Scientist: The target is a colicin E5 ribonuclease domain-containing protein from Enterobacterales, with this sequence: MNGRGWSEQDVKDTVAHGPKGKSVDKRSPKKTPPDYLGRNDTATVYGKPGEYVVVNDRTGEVVQVSDKKDPEWVDDSRIQWEKK

The starting antibody Fv, numbered sequentially along each chain (H: heavy, L: light, target residues unprefixed), is: VH: EVQLLESGGGLVQPGGSLRLSCAASGFTFSIYIMSWVRQAPGKGLEWVSSIDMLGKYTYYADSVKGRFTISRDNSKNTLYLQMNSLRAEDTAVYYCARGILSLSGLFSDEPVWGQGTTVTVSS VL: QAVLTQPASLSASPGASASLTCTLRSGISIFGYSVYWYQQKPGSPPQYLLRYKSDSDKQQGSGVPSRFSGSKDASANAGILLISGLQSEDEADYYCMINHGAGTVFGGGTKLTVL

A model of the two together, with the target as the first chain:
Amino acid sequence: MNGRGWSEQDVKDTVAHGPKGKSVDKRSPKKTPPDYLGRNDTATVYGKPGEYVVVNDRTGEVVQVSDKKDPEWVDDSRIQWEKK
Amino acid sequence: EVQLLESGGGLVQPGGSLRLSCAASGFTFSIYIMSWVRQAPGKGLEWVSSIDMLGKYTYYADSVKGRFTISRDNSKNTLYLQMNSLRAEDTAVYYCARGILSLSGLFSDEPVWGQGTTVTVSS
Amino acid sequence: QAVLTQPASLSASPGASASLTCTLRSGISIFGYSVYWYQQKPGSPPQYLLRYKSDSDKQQGSGVPSRFSGSKDASANAGILLISGLQSEDEADYYCMINHGAGTVFGGGTKLTVL
């Protein structure tokens, strides 16, 4: 999280502005310690293209953060941004 | 100051219904998973239900599935528990809690409990 | 199915130490889990004490004295709450908790008596 330019407060502020898109959390069991149950859940995207947080709707886990330090960051293809 | 204040408890007959409310203040309610935990007289703590930040996913202990419905209104900073088909074994103090269901590590904030509201199911 | 087991009661003298155990049954290792600890006095809600996953991943609750600490016992597959320098005000019920899957599991609680 910090390696990509996100503090805990940055994440809180971004999430507090409300949902901006949808995604998924499909992590295999190996990637879900300590329960090792895997995930098969919807997720909510907060923020904007290139500057976003993806949160598992069921568990509240941060599934992904964009790299704010990468001007060539490519958004995860599973993200469906809400139209305005 | 972070506060959770439950209300809506009372005496009800078996088969009756009650709706509990939990008013939240002192934090951004909409970014936390919220839970209900109950404690029967002289007994331990029992998780009842949890709800995600958006109110989209709900989870229940087997003992209350199909009878209880958790919900939230983020515009009012309020968590709810609708309790139907109440039984004597549902008699307990019901606590509202922030941050007890967390696999996230998203927030380092510590768990917070309300003061509780008492539900008594008795003929 | 995850089950946490705590002894029903424990007694210790003022100034001594008490070691409260929280054993995870069902063939699931405790070492991957954050173990949460709560103190409850009669007529009051539970109060958060601390969380322990490892020495590098733990949290002391706000205002909780450093004489309260967490650890784990590998041979018993258990979380441990250690209370050193026991004071009469430490007489209370103590609960452990973990999150497993989408569910929350509490131990049955230990009544600590200081006498």
């Amino acid at each position: 999280m910090n390696g990509r330019g996100w503090s805990e407060q940055d994440v809180k502020d971004t999430v507090a502005h409300g949902p901006k898109g949808k995604s998924v959390d499909k992590r295999s069991p190996k990637k879900t310690p300590p329960d090792y149950l895997g995930r098969n859940d919807t997720a909510t995207v907060y923020g904007k293209p290139g500057e976003y947080v993806v949160v598992n709707d069921r568990t509240g886990e941060v599934v992904q953060v964009s790299d704010k330090k990468d001007p060539e960051w490519v958004d995860d293809s599973r993200i469906q941004w809400e139209k305005k | 100051e972070v506060q959770l204040l439950e209300s809506g408890g009372g005496l009800v007959q078996p088969g009756g219904s009650l709706r509990l409310s939990c008013a939240a203040s002192g934090f951004t309610f909409s970014i936390y998973i919220m839970s209900w935990v109950r404690q029967a007289p002289g007994k331990g703590l029992e998780w009842v239900s949890s709800i995600d930040m958006l109110g989209k996913y709900t989870y229940y202990a087997d003992s209350v599935k199909g009878r209880f419905t958790i919900s939230r209104d983020n515009s009012k900073n309020t968590l709810y528990l609708q309790m139907n088909s109440l039984r004597a074994e549902d008699t307990a103090v019901y606590y509202c809690a922030r941050g007890i269901l967390s696999l996230s590590g998203l927030f380092s904030d510590e768990p917070v409990w309300g003061q509780g509201t008492t539900v008594t199911v008795s003929s | 199915q995850a089950v946490l087991t705590q002894p029903a009661s424990l007694s210790a003298s003022p100034g001594a130490s008490a070691s409260l155990t929280c054993t995870l049954r069902s063939g699931i290792s405790i070492f991957g889990y954050s173990v949460y600890w709560y103190q409850q006095k009669p007529g009051s809600p539970p109060q958060y004490l601390l969380r322990y996953k490892s020495d590098s991943d733990k949290q002391q609750g706000s205002g909780v004295p450093s004489r309260f600490s967490g650890s784990k016992d590998a041979s018993a597959n258990a979380g441990i709450l250690l209370i050193s320098g026991l004071q009469s005000e430490d007489e209370a019920d103590y609960y452990c908790m973990i999150n497993h899957g989408a569910g929350t599991v509490f131990g049955g609680g230990t009544k600590l008596t200081v006498l």

Colleague: All structures and outcomes here are computed predictions, and none is confirmed by experiment.

Scientist: What does H:D52S+H:F107L do?

Colleague: It scores above the starting design and becomes the parent sequence. In CDR-H2, H:D52 lies against D57, whereas serine only grazes D57 and R58, plausibly easing repulsion between acids. H:Y57 also gains contact with R58. In CDR-H3, H:L107 keeps the phenylalanine's contact with K12 but loses V11. Either mutation could account for the gain.

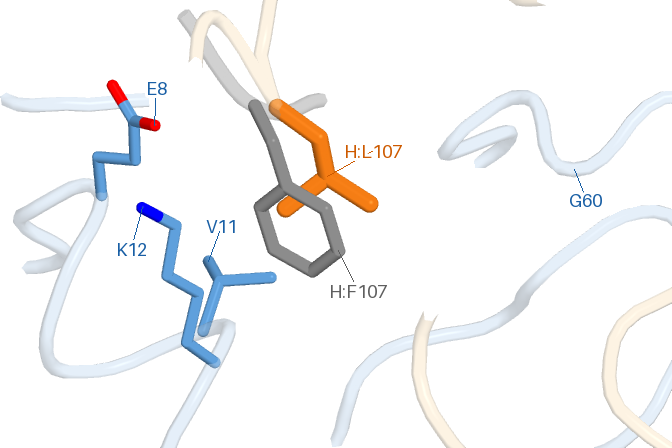
H:F107L near E8, V11, K12 and G60, with the old side chain gray, the new one orange and the target's residues blue. The close-ups each come from a single predicted structure, whose polar contacts are dashed; the text goes by what most predictions agree on, which may be fewer bonds.

Scientist: How about H:K56Y+H:S104G?

Colleague: That scores about level with the parent sequence, which stays. Tyrosine gives up H:K56's salt bridge to D57 and hydrogen bond to T42. In CDR-H3, side-chain contacts with T59 and E61 give way to backbone hydrogen bonds from H:G104 and H:L103 to G60. The gains and losses may cancel.

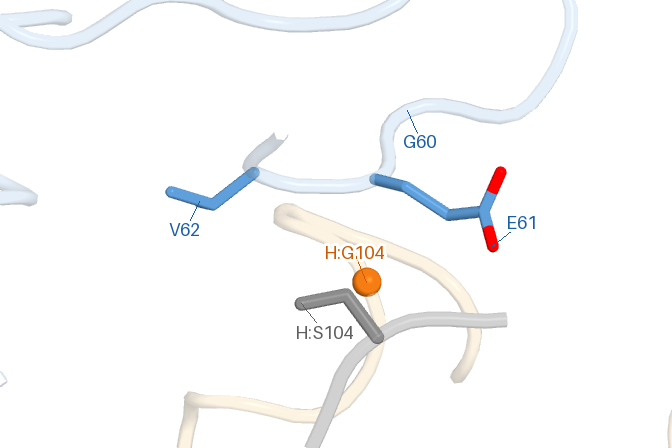
H:S104G beside G60, E61 and V62.

Scientist: And H:L54R+H:L106I+H:L107F?

Colleague: It scores much the same, so it is not kept. H:R54 rests on P19 as leucine does, presumably through its hydrocarbon stem. H:I106 retains M1 and V62 and adds V11, while H:F107 still meets K12. These CDR-H3 positions seem to accept different hydrophobic shapes.

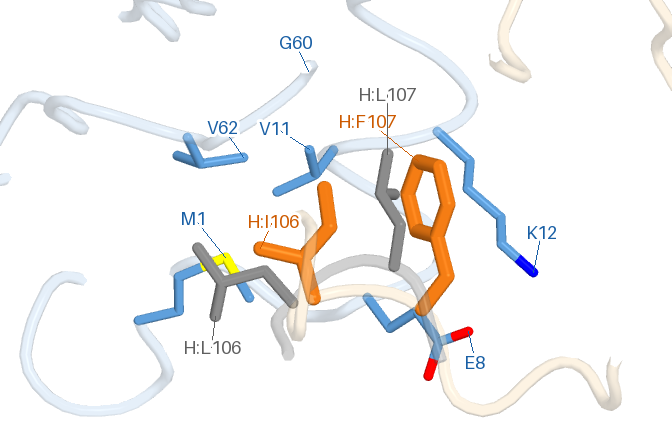
H:L106I+H:L107F among M1, E8, V11, K12 and V62.

Scientist: What happens with H:S52G+H:S108N?

Colleague: This variant scores below the parent sequence. H:S108 makes hydrogen bonds to the helical residue E8, including through its backbone, but asparagine holds no lasting contact. H:G52 stays at the fringe of D57 and R58, and H:K56 loses its salt bridge. Losing the bonds to E8 is a plausible cause, though the glycine may contribute.

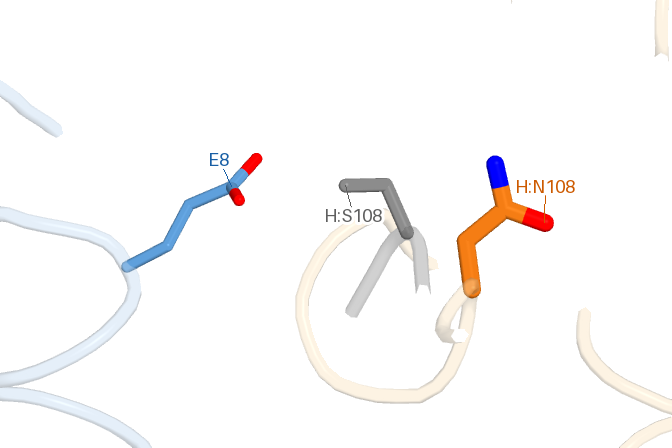
H:S108N next to E8.

Scientist: What about H:I31L+L:Y33H, in CDR-H1 and CDR-L1?

Colleague: It scores far below. In the parent sequence, H:I31 sits on the helix face formed by K12, V15 and A16, and L:Y33 lies against P34. The variant cannot be placed reliably on the target, so there are no new contacts to interpret.

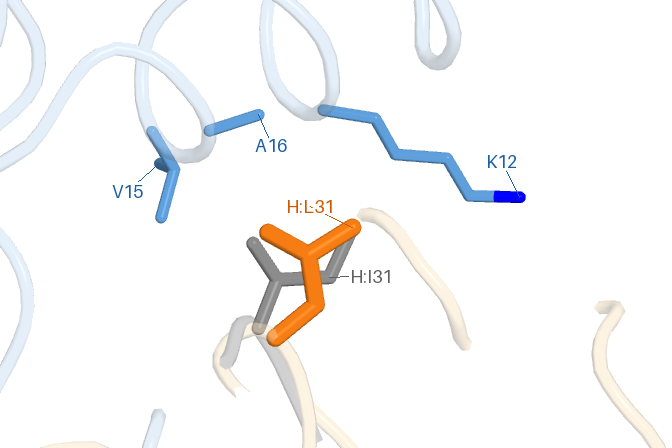
H:I31L with K12, V15 and A16.

Scientist: And H:I31M+H:L54F?

Colleague: This also falls far below the parent sequence, with no dependable placement. Flexible methionine replaces the branched isoleucine on the helix, and a bulky ring replaces the leucine on P19. Both are hydrophobic, so shape probably matters at one site or both.

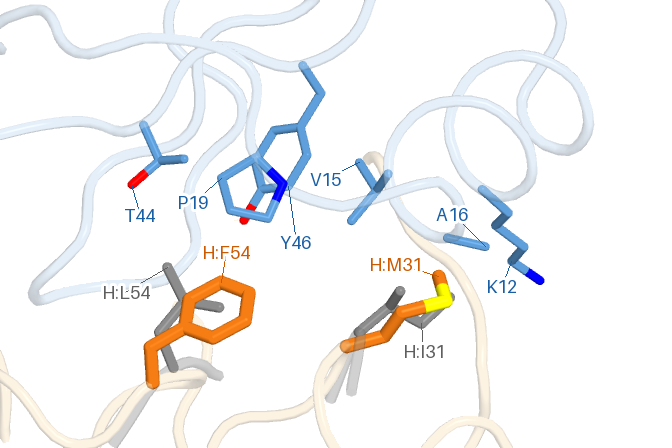
H:I31M+H:L54F with K12, V15, A16, P19, T44 and Y46.

Scientist: How does H:S52V+H:S108T fare?

Colleague: It scores above the parent sequence, and both mutations carry forward. Threonine keeps a hydroxyl and the hydrogen bonds to E8, while H:V52 still only skims D57 and R58. H:M53 shifts from V55 to G60, H:Y57 loses its bond to T42, and H:Y59 leaves R58. These contacts do not explain the gain, though beta-branched side chains might steady the loops.

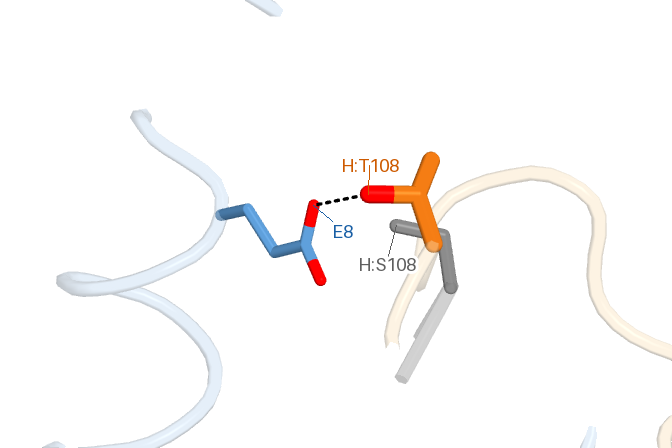
H:S108T beside E8.

Scientist: What does H:I31F+H:S104K give?

Colleague: A variant scoring far below the new parent sequence, with an uncertain binding position. Phenylalanine may be too large for the isoleucine's place on K12, V15 and A16. Lysine looks complementary to E61, which H:S104 touches, but no salt bridge can be established from this prediction.

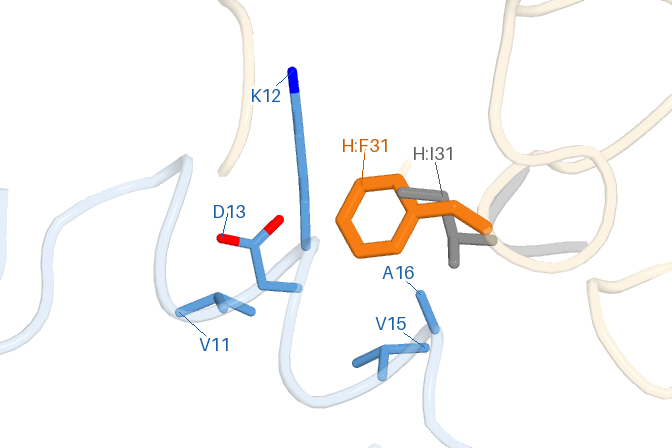
H:I31F with V11, K12, D13, V15 and A16.

Scientist: And H:I33N+H:L54H?

Colleague: That pair scores far below the parent sequence. H:L54 rests on P19 and T44, but histidine leaves both and only brushes Y46 and D57. H:N33 in CDR-H1, like the isoleucine, hardly reaches T59 and G60. H:M53 moves onto V15, Y46 and V55, and H:L103 loses E61. Uncovering P19 may be costly, since the earlier arginine keeps that contact in a variant that scores level.

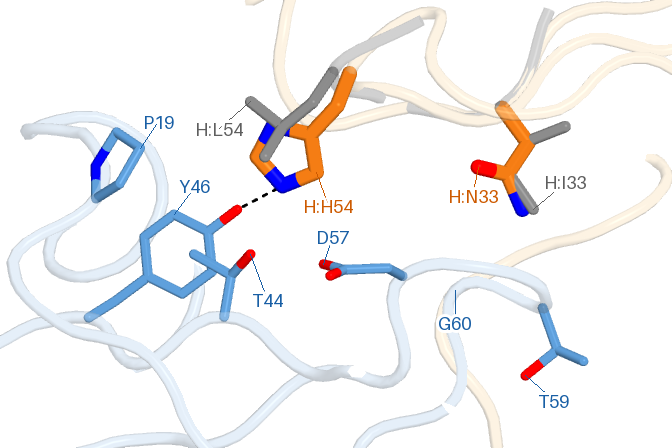
H:I33N+H:L54H with P19, T44, Y46, D57, T59 and G60.

Scientist: What about H:K56L+H:Y57D, both in CDR-H2?

Colleague: It lands far below the parent sequence, and no trustworthy complex emerges. Leucine cannot make H:K56's salt bridge to D57, and aspartate removes the ring lying over D57 and R58. The loop also becomes more negative beside an acidic target residue, which probably causes repulsion.

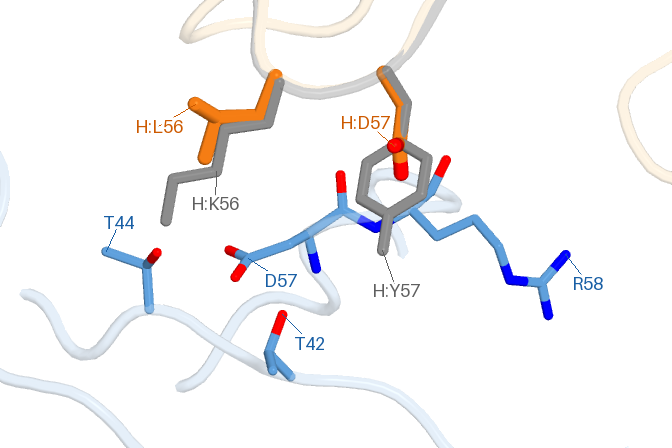
H:K56L+H:Y57D laid onto the earlier design's pose, near T42, T44, D57 and R58.

Scientist: How does H:Y57D+H:T108K+H:D109Y compare?

Colleague: Again far below, without a reliable placement. It removes the ring on D57 and R58, the hydroxyl that bonds to E8, and the salt bridge from H:D109 to K12. With so much changed together, no single loss can be blamed.

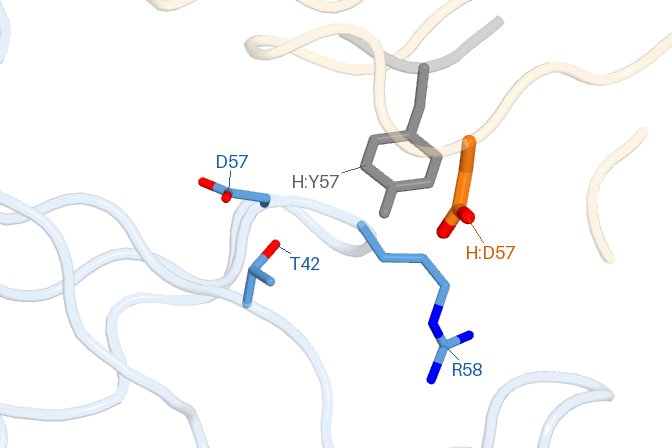
H:Y57D near T42, D57 and R58.

Scientist: And H:Y32R+H:Y57L+L:Y33F?

Colleague: The variant scores far below the parent sequence, and its position on the target is unresolved. H:Y32 in CDR-H1 lightly touches K12, so arginine could bring like charges together. H:L57 lacks the flat ring that covers D57 and R58, while L:F33 keeps the ring used against P34 but drops its hydroxyl. Any of these could matter.

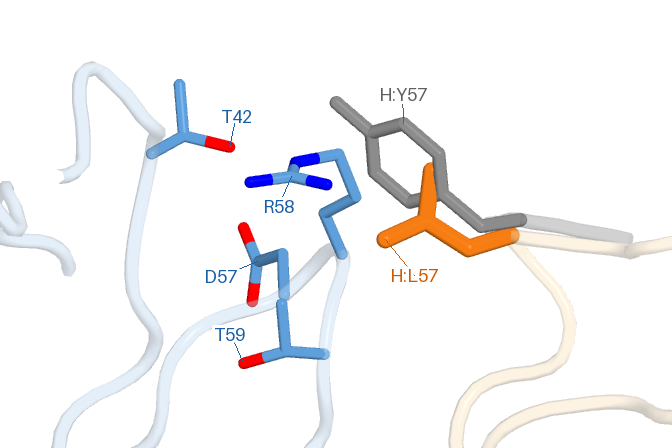
H:Y57L superimposed on the earlier design's pose, with T42, D57, R58 and T59.

Scientist: What happens with H:I31L+L:Y33M?

Colleague: It scores far below too, although here the contacts can be read. H:L31 keeps K12 and V15 but misses A16, and L:M33 lets go of P34. H:L103 also loses E61, and gains elsewhere, such as a hydrogen bond from H:K56 to T42, do not compensate. The isoleucine's shape, the tyrosine's fit against proline, or both appear important.

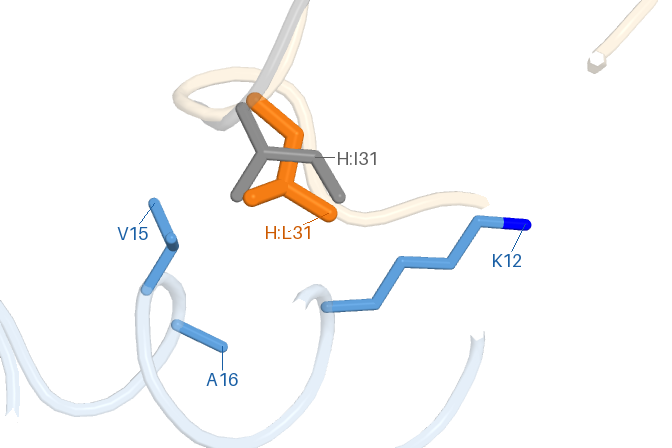
H:I31L against K12, V15 and A16.

Scientist: How about H:S104G+L:G32D?

Colleague: This scores above the parent sequence and replaces it. In CDR-L1, L:G32 scarcely reaches P34, whereas aspartate rests against P34 and Y36 and hydrogen-bonds to Y36. H:G104 sits loosely by G60, E61 and V62, giving up serine's closer contact with E61, and H:L103 loses T59 and E61. The new light-chain contacts are the likelier cause, although no variant isolates them.

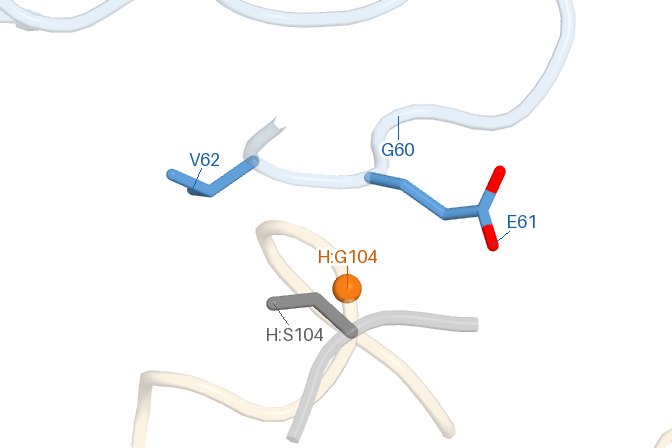
H:S104G alongside G60, E61 and V62.

Scientist: What does H:Y57F+L:F31G+L:V35I do?

Colleague: It scores about even with the parent sequence and is set aside. Phenylalanine covers D57 and R58 as tyrosine does, suggesting that the hydroxyl is dispensable. Neither CDR-L1 position holds a persistent target contact before or after, though neighbouring L:D32 fits less closely against Y36.

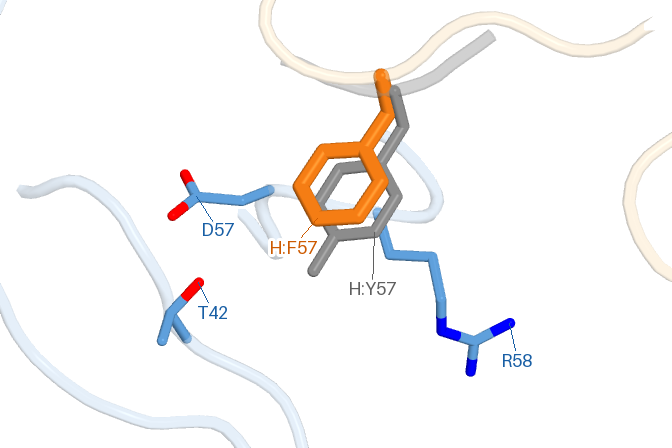
H:Y57F with T42, D57 and R58.

Scientist: And H:Y57F+H:I100V?

Colleague: Roughly level again, so the parent sequence stands. The ring keeps D57 and R58, and H:V100 in CDR-H3, like the isoleucine, has no stable contact. H:L103 gains M1 and V11, while H:L106 loses V62 and H:L107 loses K12, which looks like an even exchange.

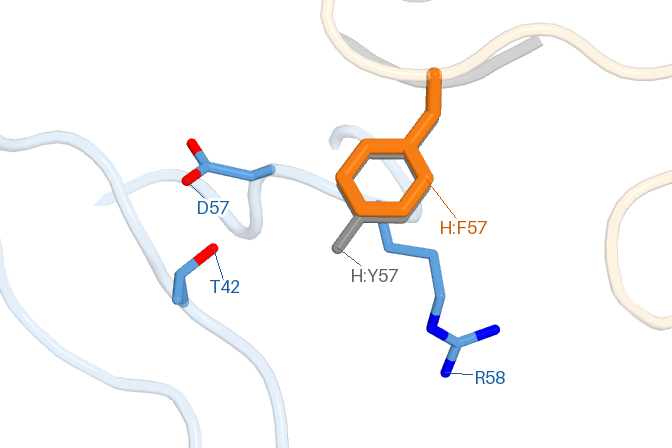
H:Y57F beside T42, D57 and R58.

Scientist: How does H:D109Y+L:D32A fare?

Colleague: It scores far below the parent sequence and has no convincing placement. Tyrosine removes a like charge near E8, but also the salt bridge to K12. Alanine cannot make L:D32's hydrogen bond to Y36 and offers less surface to P34. At least one of these aspartates seems valuable.

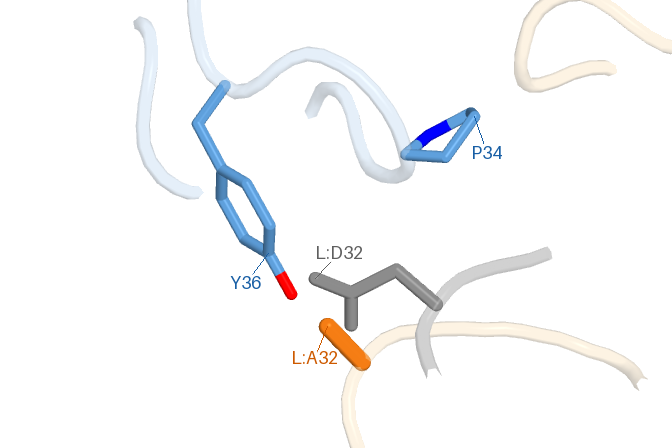
L:D32A with P34 and Y36.

Scientist: What about H:Y57F+H:G99I+H:G105P?

Colleague: It scores above the parent sequence, and all three mutations are kept. H:F57 stays on D57 and R58. Like the glycines they replace, H:I99 and H:P105 make no sustained target contact, but H:L103 gains a backbone hydrogen bond with G60. Because the other H:Y57F variants score level, the gain may come from stiffening CDR-H3 in a suitable shape.

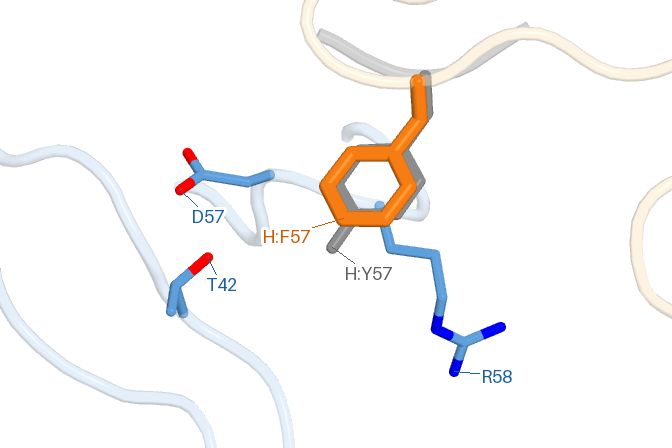
H:Y57F near T42, D57 and R58.

Scientist: Which design is best overall?

Colleague: That variant, which scores far above the start and has a confidently predicted interface. It carries H:D52V+H:Y57F+H:G99I+H:S104G+H:G105P+H:F107L+H:S108T+L:G32D, giving: VH: EVQLLESGGGLVQPGGSLRLSCAASGFTFSIYIMSWVRQAPGKGLEWVSSIVMLGKFTYYADSVKGRFTISRDNSKNTLYLQMNSLRAEDTAVYYCARIILSLGPLLTDEPVWGQGTTVTVSS VL: QAVLTQPASLSASPGASASLTCTLRSGISIFDYSVYWYQQKPGSPPQYLLRYKSDSDKQQGSGVPSRFSGSKDASANAGILLISGLQSEDEADYYCMINHGAGTVFGGGTKLTVL

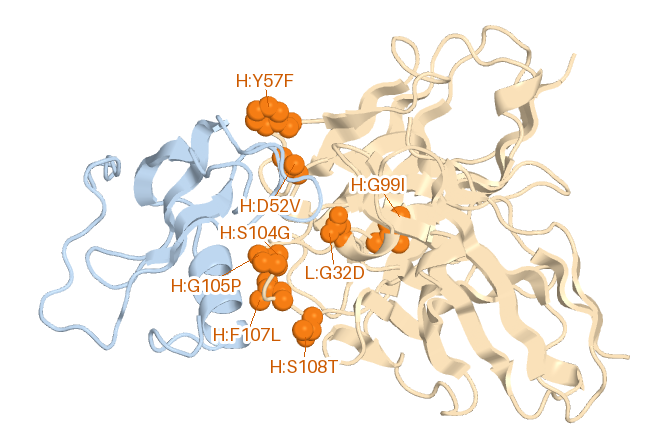
The whole final complex, with the target pale blue, the binder pale orange and side chains that differ from the start as orange spheres.

Scientist: So what does this target want from a binder?

Colleague: Since mutations always come in groups here, individual preferences are inferences. Along the helix, the predictions favor isoleucine at H:31 against K12, V15 and A16, a small hydroxyl side chain at H:108 for E8, and aspartate at H:109 for K12. Around D57 and R58 they favor an aromatic ring at H:57 and a compact, uncharged residue at H:52. H:K56 supplies a salt bridge to D57, though one variant scores level without it, and H:L54 covers P19 and T44.

In CDR-H3, the favored arrangement has hydrophobic residues at H:103, H:106 and H:107, with backbone hydrogen bonds from H:L103 to G60 and H:G104 to V62, perhaps supported by H:I99 and H:P105. On the light chain, L:D32 meets P34 and Y36, and L:Y33 lies on P34.

The predictions argue against replacing H:I31 or L:Y33, even conservatively, and against removing the ring at H:57, uncovering P19, or giving up the polar partners of E8 and K12.